# Antibody substitutions against a YCII-related domain protein

The target is a YCII-related domain-containing protein from Pseudomonadota.

Target sequence: MQFLALYTADSMGPPDAEHMKKMGALIDKQKKAGKLISTGGLKLRDKNGLRIRQKNGAATIENGGAAWAGATGWALLQAETREELVADVKEFLAVAGDGVSEVIEISDAPPEMKS

Starting antibody Fv, numbered sequentially along each chain: VH: QVQLQQSGAELVKPGASVKLSCKASGYTFTNYLMYWVKQRPGQGLEWIGEIYPKNGDTNFNEKFKSKATLTVDKSSSTAYMQLSSLTSEDSAVYYCTRGLYFRYWGQGTLVTVSA VL: DIQMTQSPASLSVSVGETVTITCRASENIKGMVAWYQQKQGKSPQLLVYAADILKDGVPSRFSGSGSGTQYSLKINSLQSEDFGSYYCQHTWDLPLTFGGGTKLEIK

Modelled complex:
Amino acid sequence: MQFLALYTADSMGPPDAEHMKKMGALIDKQKKAGKLISTGGLKLRDKNGLRIRQKNGAATIENGGAAWAGATGWALLQAETREELVADVKEFLAVAGDGVSEVIEISDAPPEMKS
Amino acid sequence: QVQLQQSGAELVKPGASVKLSCKASGYTFTNYLMYWVKQRPGQGLEWIGEIYPKNGDTNFNEKFKSKATLTVDKSSSTAYMQLSSLTSEDSAVYYCTRGLYFRYWGQGTLVTVSA
Amino acid sequence: DIQMTQSPASLSVSVGETVTITCRASENIKGMVAWYQQKQGKSPQLLVYAADILKDGVPSRFSGSGSGTQYSLKINSLQSEDFGSYYCQHTWDLPLTFGGGTKLEIK
């Protein structure tokens, strides 16, 4: 099973060098354990996000604003069970600090079978 | 299903070397760290080190860094641990294990060092 | 190195009793604890990981708990197949270290 995880920290304090080193070691460990496929940062949506909506065949674009603040990190995870996924996310949060990981299972069926 | 099949018991003389094997099946060998653990009779468990088969990266418990050498053969999905300059302190059961939290264990290889 | 202090070293108990085994880490390990059972002559087997997550197939009479530096494995209504040795282990940092073990014997 594969999952998309989005991380939002409770506070935006500056990271220190030891925290960044520990996070790098965790990323390497989880990749080598077959748990982490890929990961990265996200720019804040209030400055760098947009929404594109289609309604009645017409598209509109909304640029970001303060109400769109959200996750600053993402990860593509895999686990054989939901319990293993929870353990892997607990390990991430132990290093990352207080915050929220929103985790959503990714469909592995072709889009035409799923829509 | 994941299986780790270890080589048979070894009776060796002090000062010699021994090479233990751990053949993996049921998963993609190169994608997961392989760990090695020592257990002396009537004593607890000690982590020796780990190897990432894809590129040969290792980490060791400092206690074992000069004692153990970890290698892999990717074509046969087999991990190896060589123990050098054997003493009676090296008489133990040695396990290979895979996964975070050591989910999968080999059956163990008994090494006896005797004059 | 993080030291795991496990207690008791041994217990003699009867079938049906409830047992608690404890581990203290020398520093905060953020719930990164596993528990193993080892029966005589066999490999260790994972019971609990991430402090409180039960491995699939392990009976629900086993449970893990704890936070910070203090962690426990509890066995409710002990069965005859539960006798053996138990080990805690942290996975917070390298080197990985185990507790000294608890030998659980029939009374």
């Amino acid at each position: 099973m594969q999952f998309l995880a989005l991380y939002t920290a409770d506070s935006m304090g500056p990271p220190d060098a030891e925290h960044m080193k520990k996070m790098g070691a965790l990323i390497d460990k989880q990749k080598k354990a077959g748990k982490l496929i890929s990961t990265g940062g996200l720019k804040l949506r209030d400055k760098n996000g947009l929404r594109i909506r289609q309604k009645n065949g017409a598209a509109t674009i909304e640029n970001g604003g303060a109400a769109w603040a959200g996750a600053t990190g993402w990860a593509l995870l895999q686990a054989e069970t939901r319990e293993e996924l929870v353990a892997d996310v607990k390990e991430f949060l132990a290093v990352a600090g207080d915050g929220v990981s929103e985790v959503i299972e990714i469909s592995d069926a072709p889009p035409e079978m799923k829509s | 299903q994941v299986q780790l099949q270890q080589s048979g018991a070894e009776l060796v003389k002090p000062g010699a070397s021994v090479k233990l094997s751990c053949k993996a099946s049921g998963y993609t060998f190169t994608n997961y760290l392989m760990y090695w653990v020592k257990q002396r009779p009537g004593q607890g468990l000690e982590w020796i080190g780990e190897i990432y088969p894809k590129n040969g990266d290792t980490n060791f418990n400092e206690k074992f860094k000069s004692k153990a050498t970890l290698t892999v053969d990717k074509s046969s999905s087999t991990a190896y641990m060589q123990l050098s300059s054997l003493t009676s302190e090296d008489s133990a059961v040695y396990y290979c294990t895979r996964g975070l939290y050591f989910r999968y264990w080999g059956q163990g290889t008994l090494v006896t060092v005797s004059a | 190195d993080i030291q795991m202090t496990q207690s008791p070293a041994s217990l003699s108990v009867s079938v049906g009793e409830t047992v608690t085994i404890t581990c203290r880490a020398s520093e905060n390990i953020k719930g990164m604890v596993a528990w193993y059972q080892q029966k005589q002559g066999k490999s260790p087997q994972l019971l609990v990981y991430a402090a409180d997550i039960l491995k699939d197939g392990v009976p629900s009479r086993f449970s893990g708990s704890g936070s910070g530096t203090q962690y426990s494995l509890k066995i409710n209504s002990l069965q005859s197949e539960d006798f053996g040795s138990y080990y805690c282990q942290h996975t917070w940092d390298l080197p990985l270290t185990f507790g000294g073990g608890t030998k659980l014997e029939i009374k």

All structures and binding outcomes here are a model's predictions, not measurements.

## Contacts around target K22, K32 and A94

Step 1 combined heavy-chain L33->I and light-chain W92->D. L33 had packed on target K32 and hydrogen-bonded to it, backbone to backbone; W92 had touched target K22, A94 and V95. The pair was predicted to bind far more weakly than the start and was dropped. The model could not place it reliably, but aspartate probably replaced little of tryptophan's broad nonpolar surface.

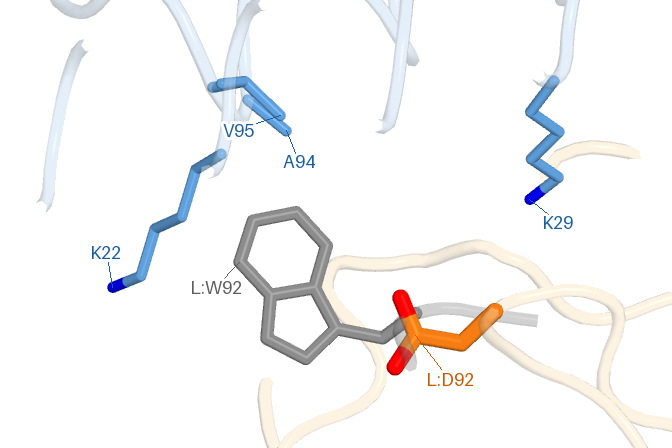
Light-chain W92->D near target K22, A94 and V95, with the old side chain gray, the new one orange and target residues blue. Only one of the repeated predictions is pictured each time, with dashes for its possible hydrogen bonds; the text follows the consensus of the predictions, so the two can differ.

Step 2 returned to the start for heavy-chain Y52->S and Y104->N. Y52 had rested against target K32, and Y104 had hydrogen-bonded to target E80. The variant badly underperformed in silico and was discarded. Its pose was uncertain; the shorter side chains may have fallen short of their partners.

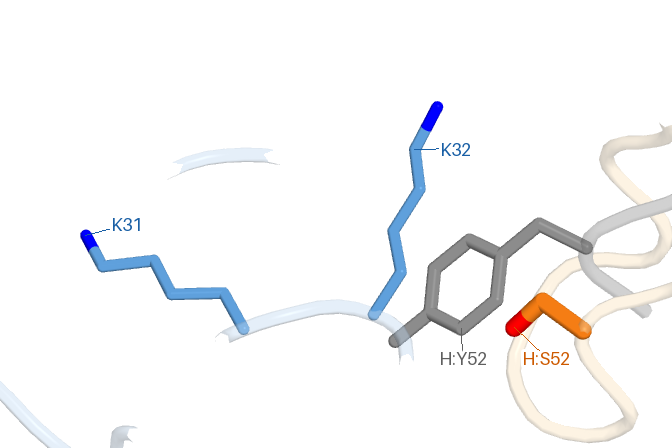
Heavy-chain Y52->S beside target K31 and K32.

Step 3 paired light-chain K30->V and D93->N, at positions that had packed on target A94 and formed a salt bridge with target K22, respectively. The predicted effect was strongly negative, so the start remained the best design so far. No dependable structure emerged, though neutral asparagine could not have kept the salt bridge.

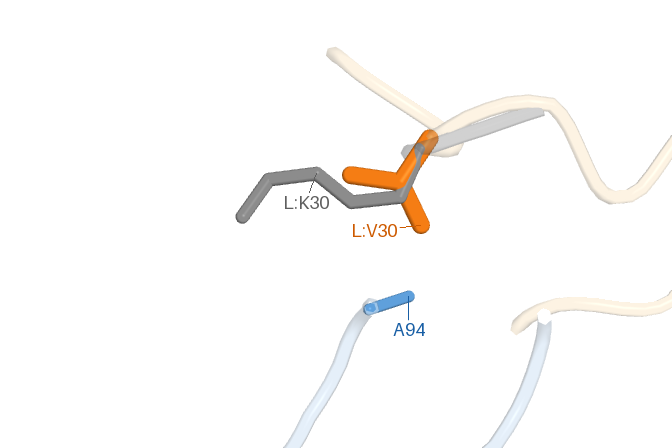
Light-chain K30->V beside target A94.

## The light chain along the target's E83–V95 helix

Step 4 made light-chain M32->F alone, replacing a methionine that lay against target K90 and E91. The calculation strongly disfavored it, and methionine stayed. With no trustworthy pose, one could only suspect that the rigid ring fitted poorly among these particular neighbors.

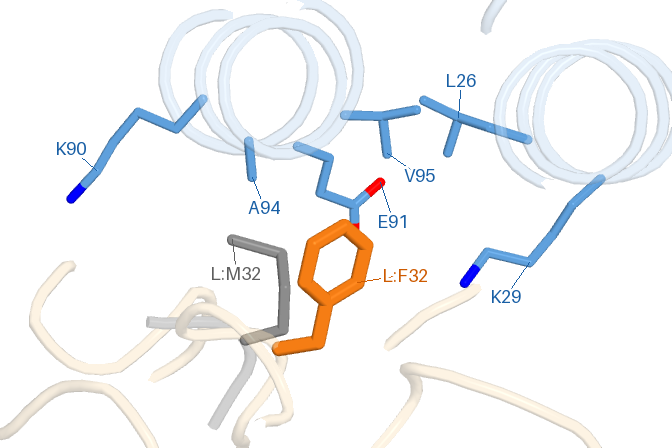
Light-chain M32->F among target L26, K90, E91 and V95.

In step 5, heavy-chain D57->Y accompanied light-chain K30->L. D57 had formed a salt bridge with target K32, and K30 had touched target A94. By the model, this variant was much less likely to bind, and it was set aside. Its placement was unresolved, but losing the charge opposite target K32 was a plausible cost.

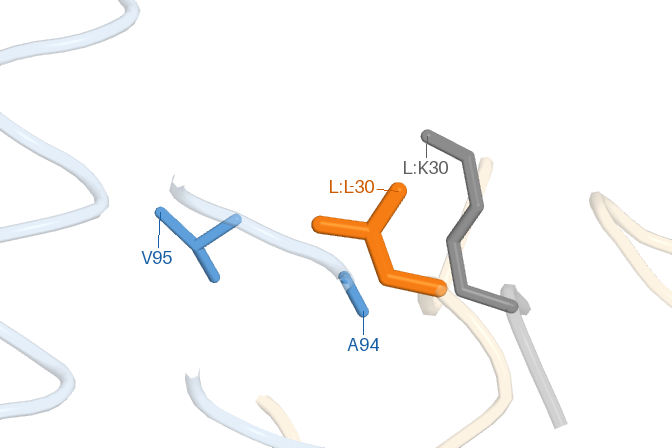
Light-chain K30->L near target A94 and V95.

Step 6 tested light-chain I53->F, where isoleucine had nestled against target E83, V86 and A87. Predicted binding fell sharply, and isoleucine was retained. The complex was too uncertain to inspect, but the ring may have been too bulky to sit against the helix.

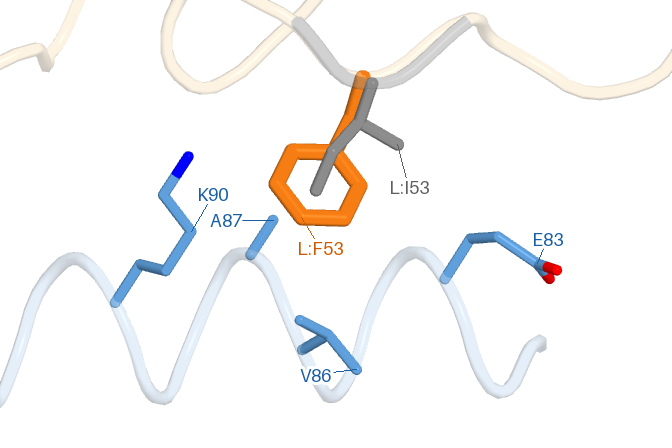
Light-chain I53->F facing target E83, V86, A87 and K90.

Step 7 joined heavy-chain L100->P to light-chain D52->H. L100 had packed on target K29, A33 and K35, while D52 had paired with the charge of target K90. The calculation heavily disfavored the combination, leaving the start in place. No clear pose resulted; proline may have distorted CDR-H3 or covered less of the target.

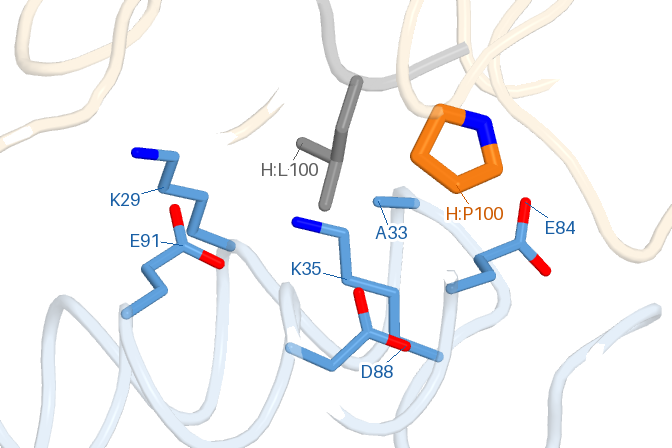
Heavy-chain L100->P near target K29, A33 and K35.

Step 8 combined heavy-chain Y52->E, at a contact with target K32, and light-chain I53->Y, at the contact with target E83, V86 and A87. The pair was predicted to bind much more weakly and was rejected. Although its geometry was unreliable, the result echoed steps 2 and 6, suggesting that the former position suited a ring and the latter did not.

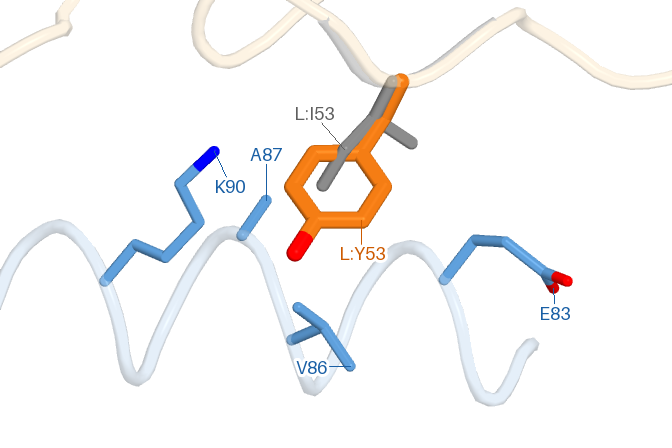
Light-chain I53->Y near target E83, V86 and A87, with the variant laid onto the earlier design's pose.

## Heavy-chain CDRs and their light-chain neighbors

Step 9 made heavy-chain L33->F and D57->I. Both original residues had engaged target K32, through packing and a backbone hydrogen bond for L33 and a salt bridge for D57. The predicted effect was large and negative, so neither was kept. The model settled on no arrangement, but as in step 5, this lysine had lost its acidic partner.

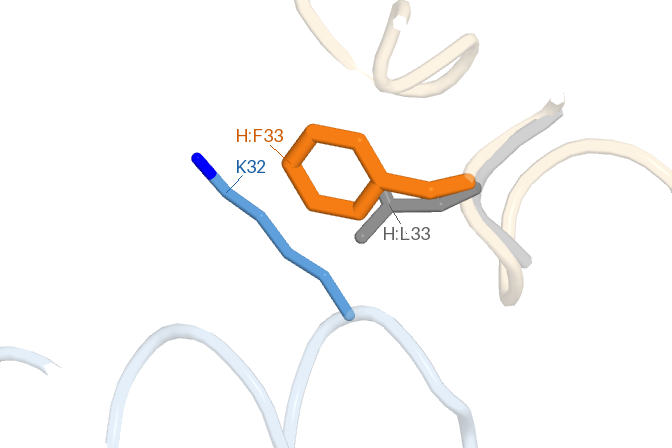
Heavy-chain L33->F beside target K32, with the variant laid onto the earlier design's pose.

Step 10 introduced heavy-chain R103->Q and light-chain Y49->E. R103 had formed a salt bridge with target E84; Y49, in the framework, had hydrogen-bonded to that residue's backbone and packed on it and target A87. The variant underperformed the start in silico and was dropped. Its pose was doubtful, but removing positive charge and adding negative charge probably suited this acidic patch poorly.

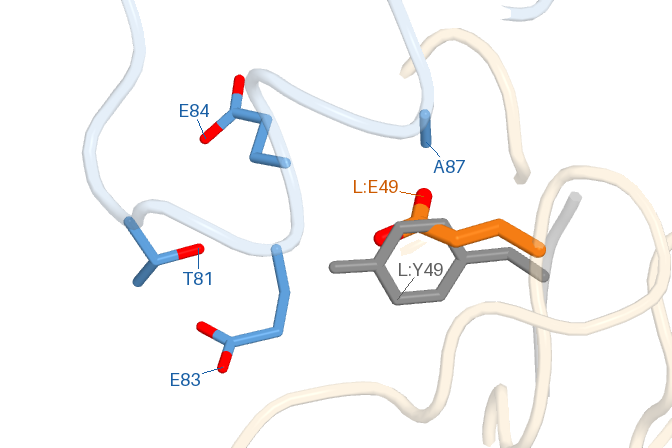
Light-chain Y49->E near target E83, E84 and A87.

Step 11 paired heavy-chain Y32->Q with light-chain W92->E. Y32 had covered target A33 and G34, and W92 target K22, A94 and V95. The model judged binding far less likely, and both substitutions were abandoned. No firm structure was obtained, though an acid had again replaced the tryptophan at a largely nonpolar contact.

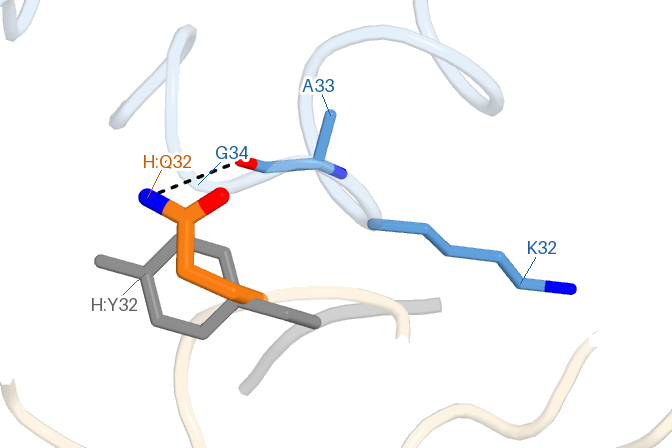
Heavy-chain Y32->Q beside target K32, A33 and G34.

Step 12 tried heavy-chain L100->M with light-chain A50->K. L100 had lain against target K29, A33 and K35; A50 had touched target A87 and hydrogen-bonded through its backbone to target K90. The pair fell far short of the start in silico and was not kept. Its placement was unclear, but lysine could have crowded the helix and repelled target K90.

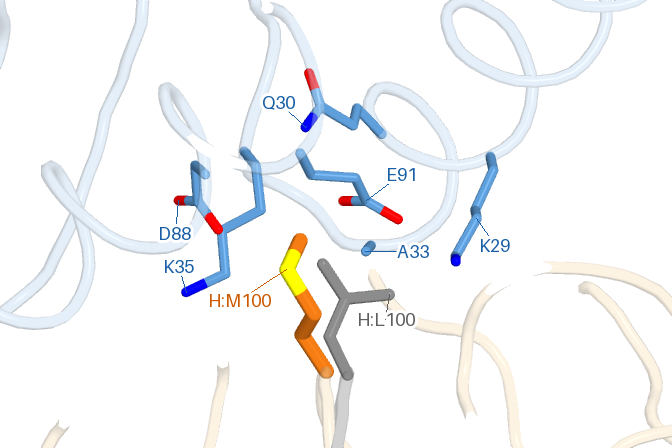
Heavy-chain L100->M near target K29, A33 and K35, with the variant laid onto the earlier design's pose.

Step 13 combined heavy-chain Y32->H and Y101->R. Y32 had packed on target A33 and G34, whereas Y101 had made no lasting contact. This variant was predicted to bind more tightly and became the best design so far. H32 hydrogen-bonded to the backbone of target A33. R101 packed on target A87 and formed salt bridges with target D88 and E91, which may have outweighed its proximity to the like charge of target K35. Neither substitution could be credited alone.

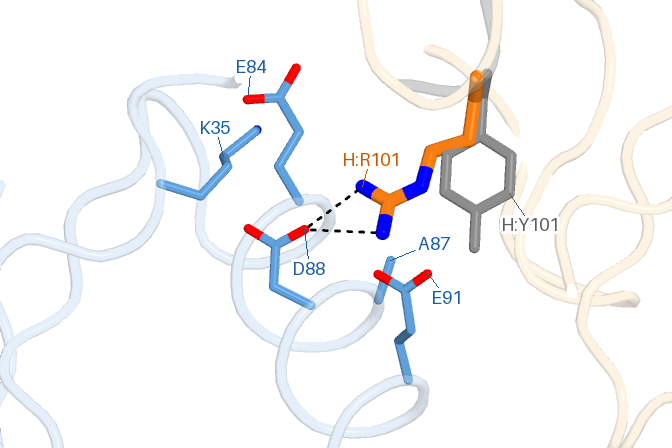
Heavy-chain Y101->R among target K35, A87, D88 and E91.

## CDR-L1, CDR-L3 and CDR-H1

Step 14 added light-chain M32->F and T91->Y to that design. M32 had touched target K90 and E91, and the backbone of T91 had hydrogen-bonded to target K29. The calculation favored the pair, and both were carried forward. F32 packed on target L26, E91 and V95, while Y91 lay against target E91 and hydrogen-bonded to it. Heavy-chain E50 and R103 gained salt bridges with target K29 and E83, respectively, although light-chain contacts with target V86 and A94 were lost. Given step 4, phenylalanine's fit apparently depended on Y91, the heavy-chain substitutions, or both.

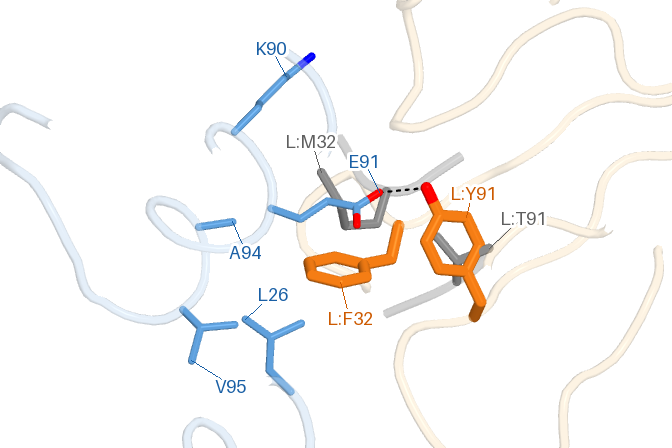
Light-chain M32->F and T91->Y near target L26, E91 and V95.

Step 15 made heavy-chain H32->Y and light-chain F32->M, restoring the starting residues. H32 had packed on and hydrogen-bonded to target A33; F32 had touched target L26, E91 and V95. The predicted effect was negative, so the step 14 design stood. Y32 and M32 resumed their original contacts, and the salt bridges gained in step 14 disappeared. Histidine's hydrogen bond, phenylalanine's nonpolar packing, or both probably mattered.

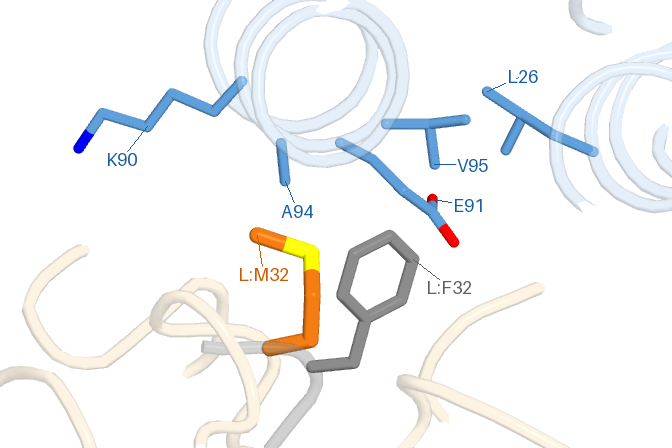
Light-chain F32->M near target L26, K90, E91 and V95.

## CDR-L2 and the adjoining framework

Step 16 made light-chain Y49->M. Tyrosine had packed on target E83 and A87, with hydrogen bonds to target E83 and the backbone of target E84. The variant outperformed the best design so far in silico and replaced it. M49 packed on all of these residues without the hydrogen bonds. Heavy-chain R98 and R101 gained salt bridges with target E80 and E84, respectively, while R103 lost its bridge to target E83. Flexible, uncharged methionine may have let the arginines settle against the acidic patch, without the repulsion expected from glutamate in step 10.

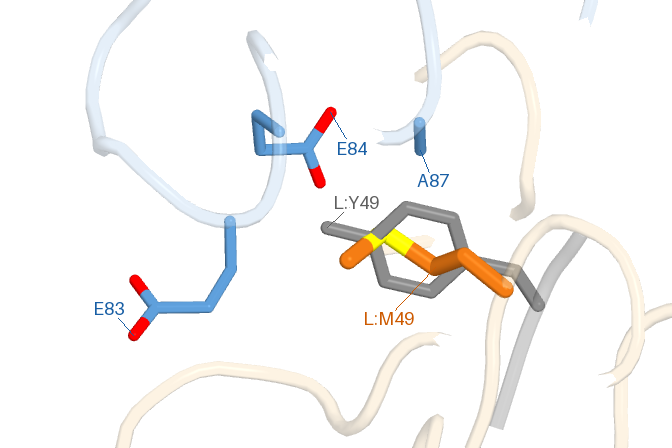
Light-chain Y49->M against target E83, E84 and A87.

Step 17 tested light-chain D52->A, at the salt bridge with target K90. Predicted binding was essentially unchanged, and aspartate was retained. Alanine made no persistent contact, suggesting that the bridge contributed little in this design, perhaps because water competed for both charges.

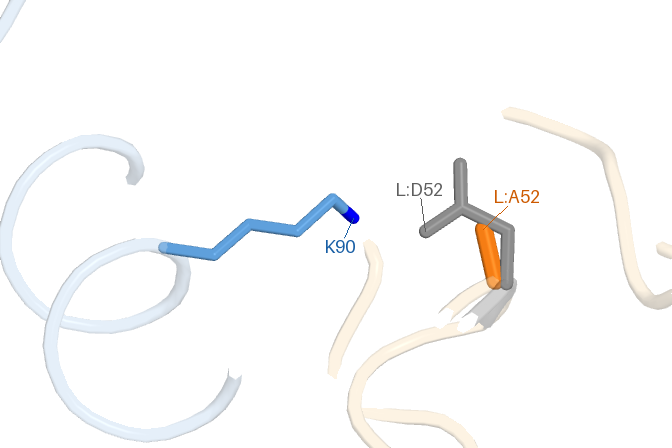
Light-chain D52->A beside target K90.

## What this target wants from a binder

The best design overall came from step 16, carrying heavy-chain Y32->H and Y101->R and light-chain M32->F, Y49->M and T91->Y. It was predicted to bind far more tightly than the start, with a confidently modelled interface.

Its sequence: VH: QVQLQQSGAELVKPGASVKLSCKASGYTFTNHLMYWVKQRPGQGLEWIGEIYPKNGDTNFNEKFKSKATLTVDKSSSTAYMQLSSLTSEDSAVYYCTRGLRFRYWGQGTLVTVSA VL: DIQMTQSPASLSVSVGETVTITCRASENIKGFVAWYQQKQGKSPQLLVMAADILKDGVPSRFSGSGSGTQYSLKINSLQSEDFGSYYCQHYWDLPLTFGGGTKLEIK

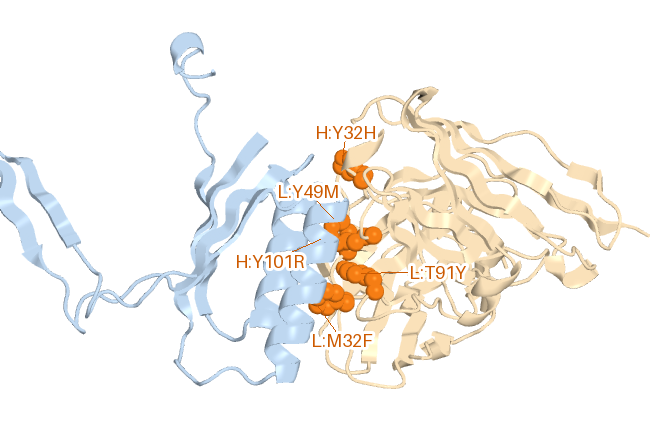
The whole final complex, with the target pale blue, the binder pale orange and side chains that differ from the start as orange spheres.

The predictions favored matching the target's charges: heavy-chain R98, R101 and R103 against target E80, E84, D88 and E91, and heavy-chain E50 and D57 against target K29 and K32. Heavy-chain L33, Y52 and L100 supplied packing around the lysines, while H32 and Y104 supplied hydrogen bonds to target A33 and E80.

On the light chain, the predictions favored small or aliphatic side chains, M49, A50 and I53, around target A87. Aromatic F32 and W92 covered target L26 and V95, with Y91 hydrogen-bonding to target E91. F32 was favored only alongside other substitutions, and the charge of D52 appeared dispensable.

The clearest thing to avoid was a ring at light-chain position 53. Variants with acids at light-chain 49 or 92, lysine at light-chain 50, or replacements for heavy-chain L33, Y52, D57 or L100 were also disfavored, though each carried a second substitution that could have been responsible.